Tuning a minibinder against methyltransferase-like protein 5

A tryptophan sits in a strand of methyltransferase-like protein 5 (METTL5), the target here, flanked by isoleucine and leucine and with arginines nearby. A 78-residue minibinder is modelled against this site and changed one substitution at a time. All structures and binding effects described here are computed, and none has been measured.

Target sequence: MATFVNRPFDPGMKQRQLEIRLQGLEGFSQPSSRLEQYATPPSLAAELLHLAALHGDLGQIADLGCGTGILAIGAALLGARAVGVEIDPLAISHARRNAALAGVEVDIVRGDVSSIWLRDMDAVVMNPPFGAQLASRGDRIFLKKAIQLAPVVYSIHNAGSEGFIRKFVAPARVDRVWRGSLPIKRCFAFHRQECMELEVELYRIVCK

Starting binder: MRKRRIVIEDVDGKKYIVTFDEGDDVVVEVKPDPDRREVRITVDVNGRERVFRIPEDTPGPVEVFIDGDDYVLRLPKN

Computed backbone of the complex, before any changes:
Amino acid sequence: MATFVNRPFDPGMKQRQLEIRLQGLEGFSQPSSRLEQYATPPSLAAELLHLAALHGDLGQIADLGCGTGILAIGAALLGARAVGVEIDPLAISHARRNAALAGVEVDIVRGDVSSIWLRDMDAVVMNPPFGAQLASRGDRIFLKKAIQLAPVVYSIHNAGSEGFIRKFVAPARVDRVWRGSLPIKRCFAFHRQECMELEVELYRIVCK
Amino acid sequence: MRKRRIVIEDVDGKKYIVTFDEGDDVVVEVKPDPDRREVRITVDVNGRERVFRIPEDTPGPVEVFIDGDDYVLRLPKN
Repeated sequence: MATFVNRPFDPGMKQRQLEIRLQGLEGFSQPSSRLEQYATPPSLAAELLHLAALHGDLGQIADLGCGTGILAIGAALLGARAVGVEIDPLAISHARRNAALAGVEVDIVRGDVSSIWLRDMDAVVMNPPFGAQLASRGDRIFLKKAIQLAPVVYSIHNAGSEGFIRKFVAPARVDRVWRGSLPIKRCFAFHRQECMELEVELYRIVCK
Repeated sequence: MRKRRIVIEDVDGKKYIVTFDEGDDVVVEVKPDPDRREVRITVDVNGRERVFRIPEDTPGPVEVFIDGDDYVLRLPKN
């Protein structure tokens, strides 16, 4: 059985054009701190997805913890068939609005990633949660699930994670690592909102 | 307008089908309830919910895949 999206690839959409399209999506005043969601910047999303397109990995893709949908929507703009998994209904509302704004379809299942087995995925793309100590274990849960679901995984993690990631995903192989940054906001003080740049590493992981 | 389907398959192969139009605002929720030995699947089409409580003897992840225009959710079999 074949479940291909019957649309032509758009070989003319360059990384910069994709970035501009993603910049047009609704900005979020605040990702929820309770889930420690951080939106993937359009430039970083475009870079990750452009690389995935160059490798031919963007057939049917899963976005685990899709949040507001930037990775799934960006993949769909490049012609992929995207399925998002997300537990937070507020994030899903943003993702639905953003998909409509971008003029693409993204299928979303609401639920815990541990309760859902996505079949027939060519790749996983994800920006899993980084935050509190339990969320650090959440990175491991997302990564473990991702390498079981698809032959290729694109994932974003804190800088300095390479040694751990390589050991954790074995026998899957880290094919490529590159650097980026995420803006984050800290809004726990009554009068202070701080914007910081979190250094991250982007991974292409080949599974067997 | 192109029609799509959400197809829920229980452990016995029984199907529960929700039809929707391409472009509808659709969210599917999967929530296992091991205490009741069931999976609750909620299909929301344009704000209108339908809830399916499907028996599940052996808990496990719900398999999800796309088959043409069908969005299939399949409960694990023994």

Two binder strands form backbone hydrogen bonds with the target: V28 and V30 with target R110, and V62 and V64 with the stretch from S115 through W117 to R119. Each mutant is made from the best design so far and compared with it.

Consider E22→S, in a binder loop: predicted affinity for the target rises. The glutamate lies close to target E105, whereas serine only grazes it. Removing one of two neighboring negative charges probably relieves repulsion. The substitution is carried forward.

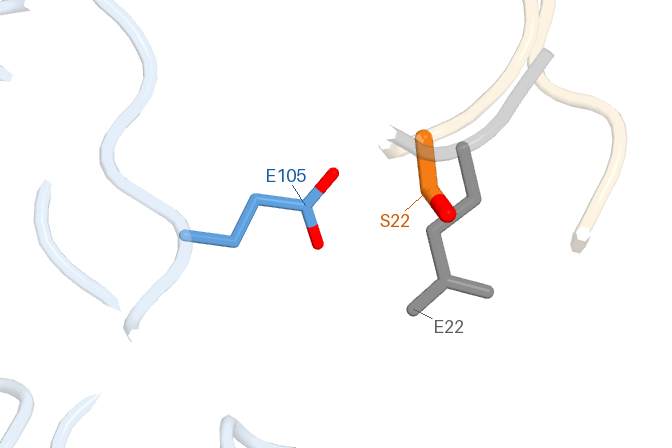
E22→S beside target E105, with the old side chain in gray, the new one in orange and target residues in blue. In every panel, a dashed line is a polar contact in that particular model; a bond that most other predictions lack is treated as absent in the text.

R4→F, in the binder's first strand, greatly weakens predicted binding. The arginine, although near the positive target R81, packs against target E105 and forms salt bridges with E105 and D107. Phenylalanine makes no lasting contact. Binder Y71 gains a hydrogen bond to R81, but binder R2 loses its salt bridge and V30 and I66 lose some packing. This acidic patch seems to need a positive partner, and R4 stays.

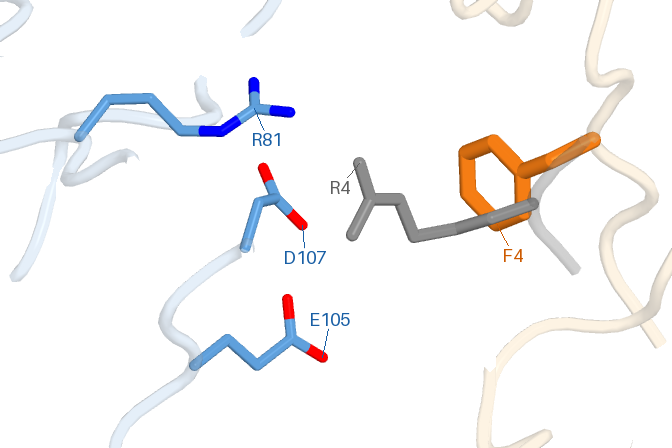
R4→F with target R81, E105 and D107.

For T19→P, the model gives essentially unaltered binding. Neither residue makes steady contact with the target from this spot in the binder's second strand, which may explain the tolerance, although binder I66 stops packing against target R81. The proline is not adopted.

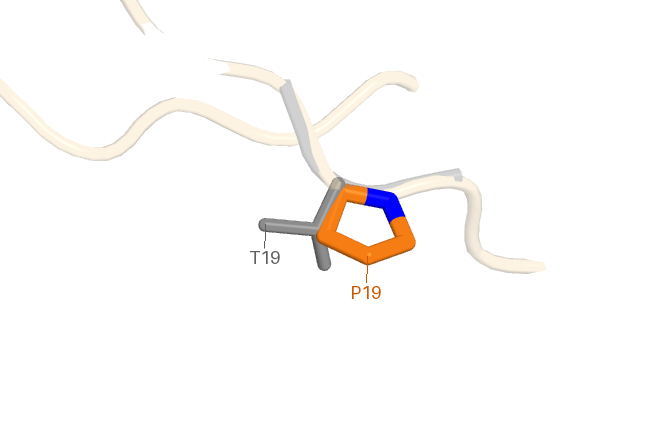
T19→P, with no target residue near enough to draw.

The mutant with R2→K should bind less avidly than the best design so far. The arginine in this binder loop forms a salt bridge with target E105, while lysine finds no steady partner. Charge alone is evidently insufficient, perhaps because arginine's longer reach and broad guanidinium group suit the carboxylate better. R2 is retained.

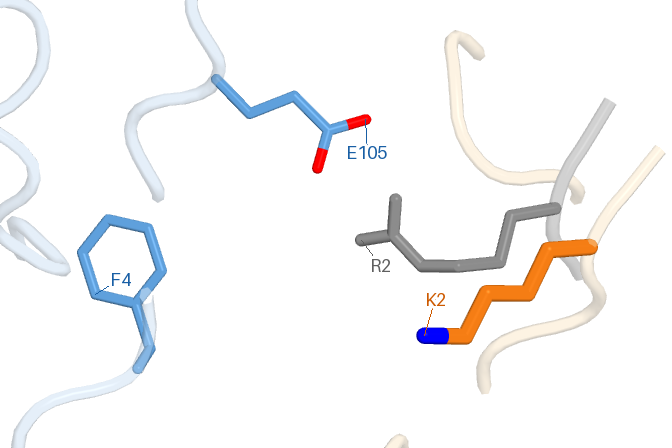
R2→K with the target's F4 and E105.

With F65→Q, predicted affinity declines steeply. The phenylalanine, in the binder's sixth strand, packs against target R119. Glutamine loses that contact, and the binder adopts a different pose. An aromatic face is a good partner for arginine and may help hold this strand in place, so F65 remains.

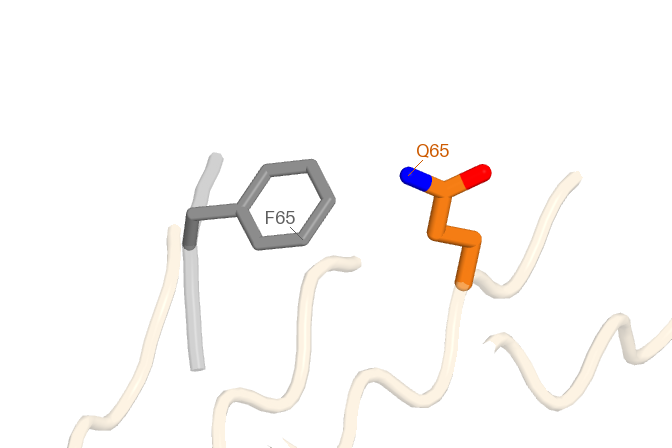
F65→Q, with the old binder overlaid on the new pose and no target residue near enough to draw.

The binding outlook for E63→I, in the same strand, is likely neutral. The glutamate packs against target R119 and forms a salt bridge with it, while isoleucine packs against both W117 and R119. Added nonpolar contact may offset the lost charge pair. The design keeps E63.

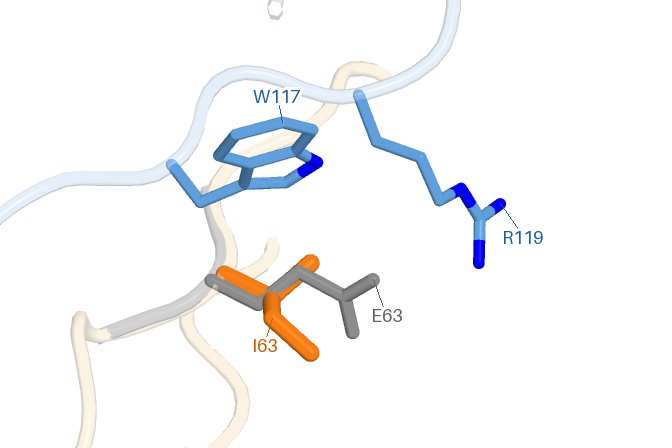
E63→I with target W117 and R119.

Consider V62→S: predicted affinity falls far below that of the best design so far. The valine's backbone forms hydrogen bonds with target S115 and W117, but the mutant cannot be placed on the target with confidence. Serine has the same backbone groups, so the cause may be the loss of a branched, nonpolar side chain that supports the strand. V62 stays.

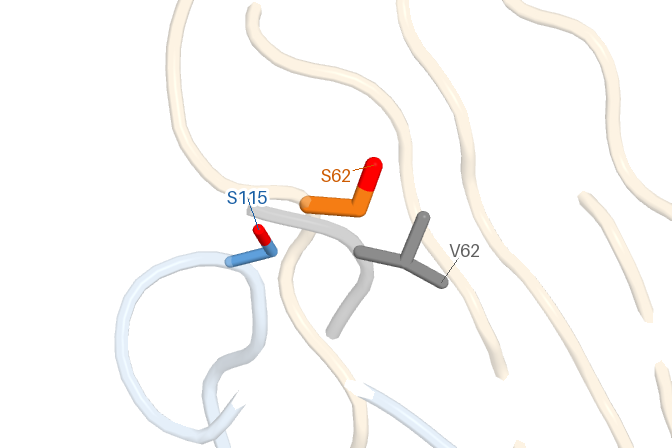
V62→S with target S115.

L73→F improves predicted binding. Leucine, in the binder's seventh strand, makes no steady contact with the target, whereas phenylalanine packs against target V109. The larger ring appears to reach a nonpolar surface that leucine misses. This substitution joins E22→S in the best design so far.

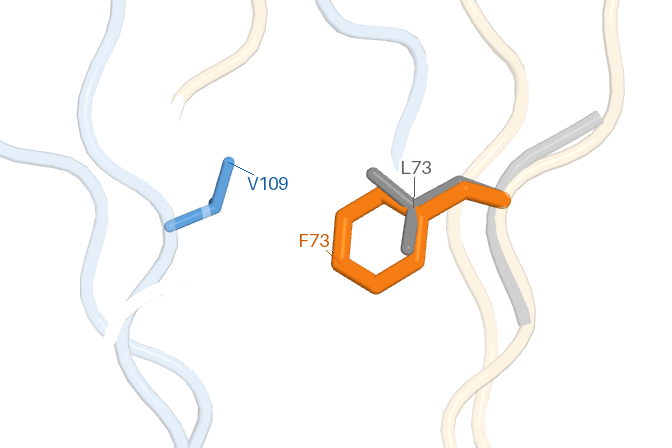
L73→F with target V109.

For Y71→G, also in the seventh strand, the model gives severely impaired binding. The tyrosine packs against target D107 and hydrogen-bonds to the backbone of I108 and V109, and glycine does neither. The pose shifts, binder R2 loses its salt bridge, and binder V30 loses both its packing on V109 and its backbone bond to R110. Removing the side chain probably leaves a gap and loosens the strand. The glycine is discarded.

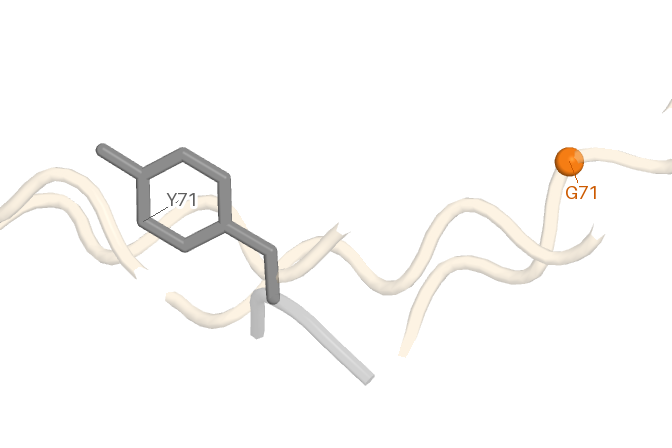
Y71→G, with the old binder overlaid on the new pose and no target residue near enough to draw.

The mutant with E63→F should bind much less avidly than the best design so far. Phenylalanine gives up the salt bridge to target R119 and packs against W117 and R119, just as isoleucine does without a penalty. Elsewhere, binder R4 stops packing against E105. These contacts do not explain so large a drop, though the ring's bulk might contribute. E63 is kept.

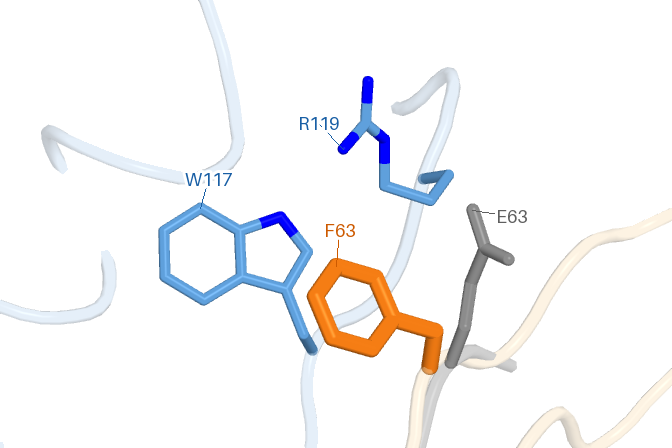
E63→F with target W117 and R119.

With Y71→L, predicted affinity improves on the best design so far. Leucine still packs against target D107 but gives up tyrosine's hydrogen bonds. Binder I66 gains packing on target Q60, while V30 loses it on V109. Taken with the glycine mutant, this suggests that filling the space matters more than hydrogen bonding here, and that leucine fits better. L71 is carried forward.

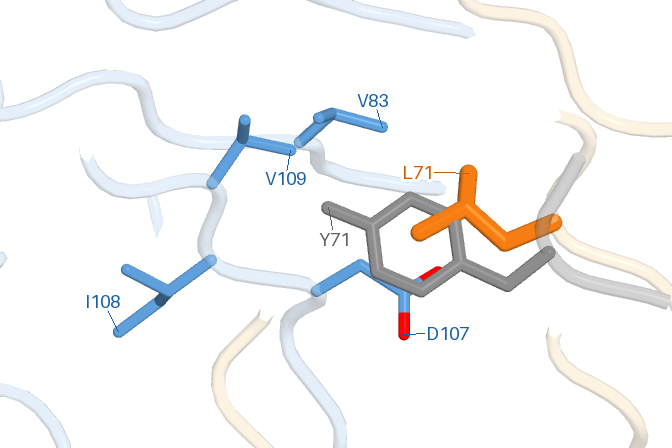
Y71→L with target V83, D107, I108 and V109.

The outlook for E29→Y, in the binder's third strand, is likely little change in binding. Both residues pack against target R110, but only glutamate forms a salt bridge. Binder V30 also loses its packing on I116. A ring against the arginine may roughly make up for these losses, and E29 stays.

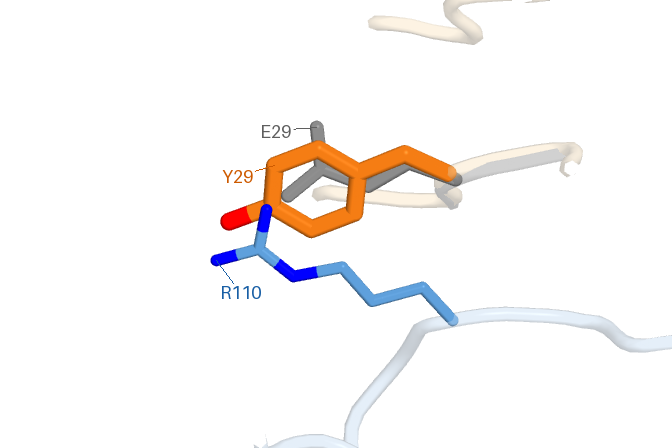
E29→Y with target R110.

Consider F73→H: relative to the best design so far, predicted affinity is sharply lowered. Histidine loses phenylalanine's packing against target V109, and the binder takes up another pose. Leucine also lacks that contact, so histidine's polarity in a nonpolar spot may be an added cost. F73 is retained.

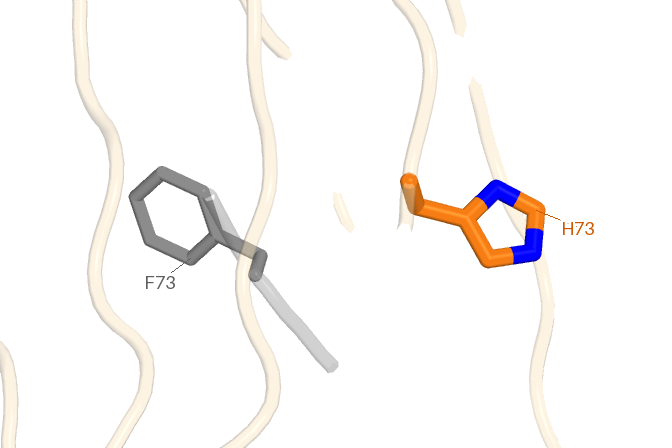
F73→H, with the old binder overlaid on the new pose and no target residue near enough to draw.

I66→R, in the binder's sixth strand, has no clear effect on predicted binding. Isoleucine packs against target Q60, R81 and V83. Arginine still packs against R81, hydrogen-bonds to Q60 and the backbone of A82, and forms a salt bridge with D107. These gains may be cancelled by reduced packing and the positive charge placed beside R81. I66 remains.

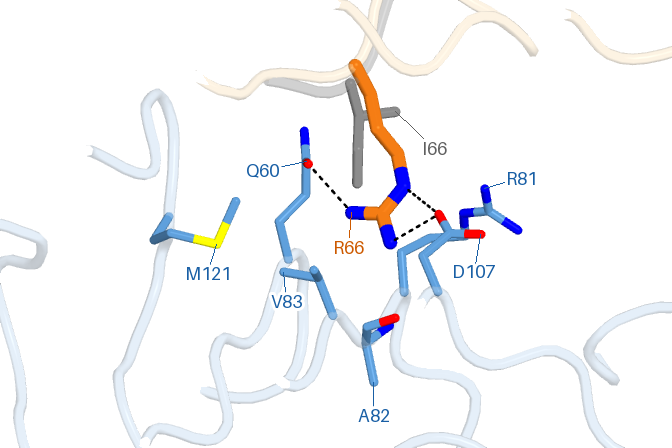
I66→R with target Q60, R81, A82, V83, D107 and M121.

For V28→I, the model gives about the same binding as before. Both residues make backbone hydrogen bonds from the binder's third strand to target I108 and R110. Both are also branched and suit a strand, so the extra methyl group seems to matter little. V28 is kept.

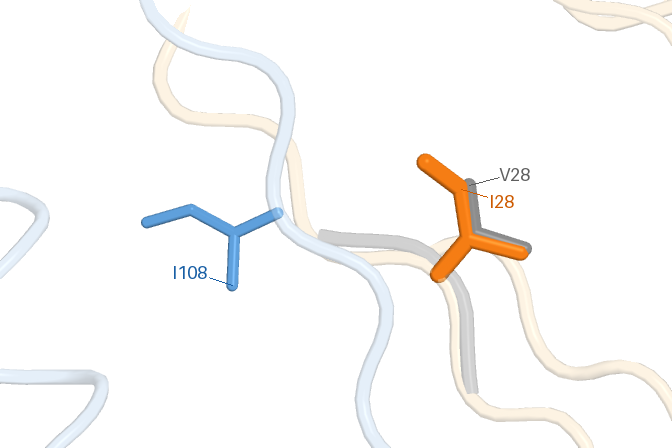
V28→I with target I108.

The best design overall carries E22→S/Y71→L/L73→F. It is predicted to bind far better than the starting binder, with a confidently modelled interface.

Final binder: MRKRRIVIEDVDGKKYIVTFDSGDDVVVEVKPDPDRREVRITVDVNGRERVFRIPEDTPGPVEVFIDGDDLVFRLPKN

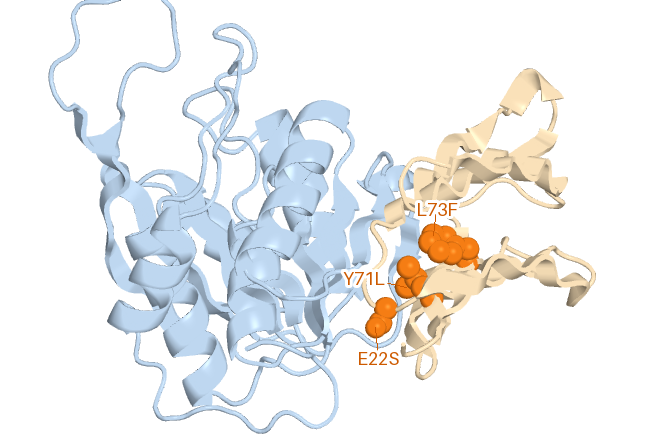
The final complex, with the target in pale blue, the binder in pale orange and the side chains that differ from the start as orange spheres.

For this target, the predictions favor a binder that pairs backbone with backbone through positions 28, 30, 62 and 64, with a branched nonpolar residue such as valine at 62. They favor arginines at binder positions 2 and 4, facing the acidic patch of target E105 and D107, and a neutral residue at 22. Packing is best served by phenylalanine at 65 against target R119, leucine at 71 against D107 and phenylalanine at 73 against V109.

There is more latitude at binder positions 29, 63 and 66, where trading between salt bridges and packing can leave predicted binding unchanged. The choices to avoid are an acid beside target E105, lysine at binder position 2, phenylalanine at 4 or 63, glycine at 71, and polar replacements such as serine at 62, glutamine at 65 or histidine at 73.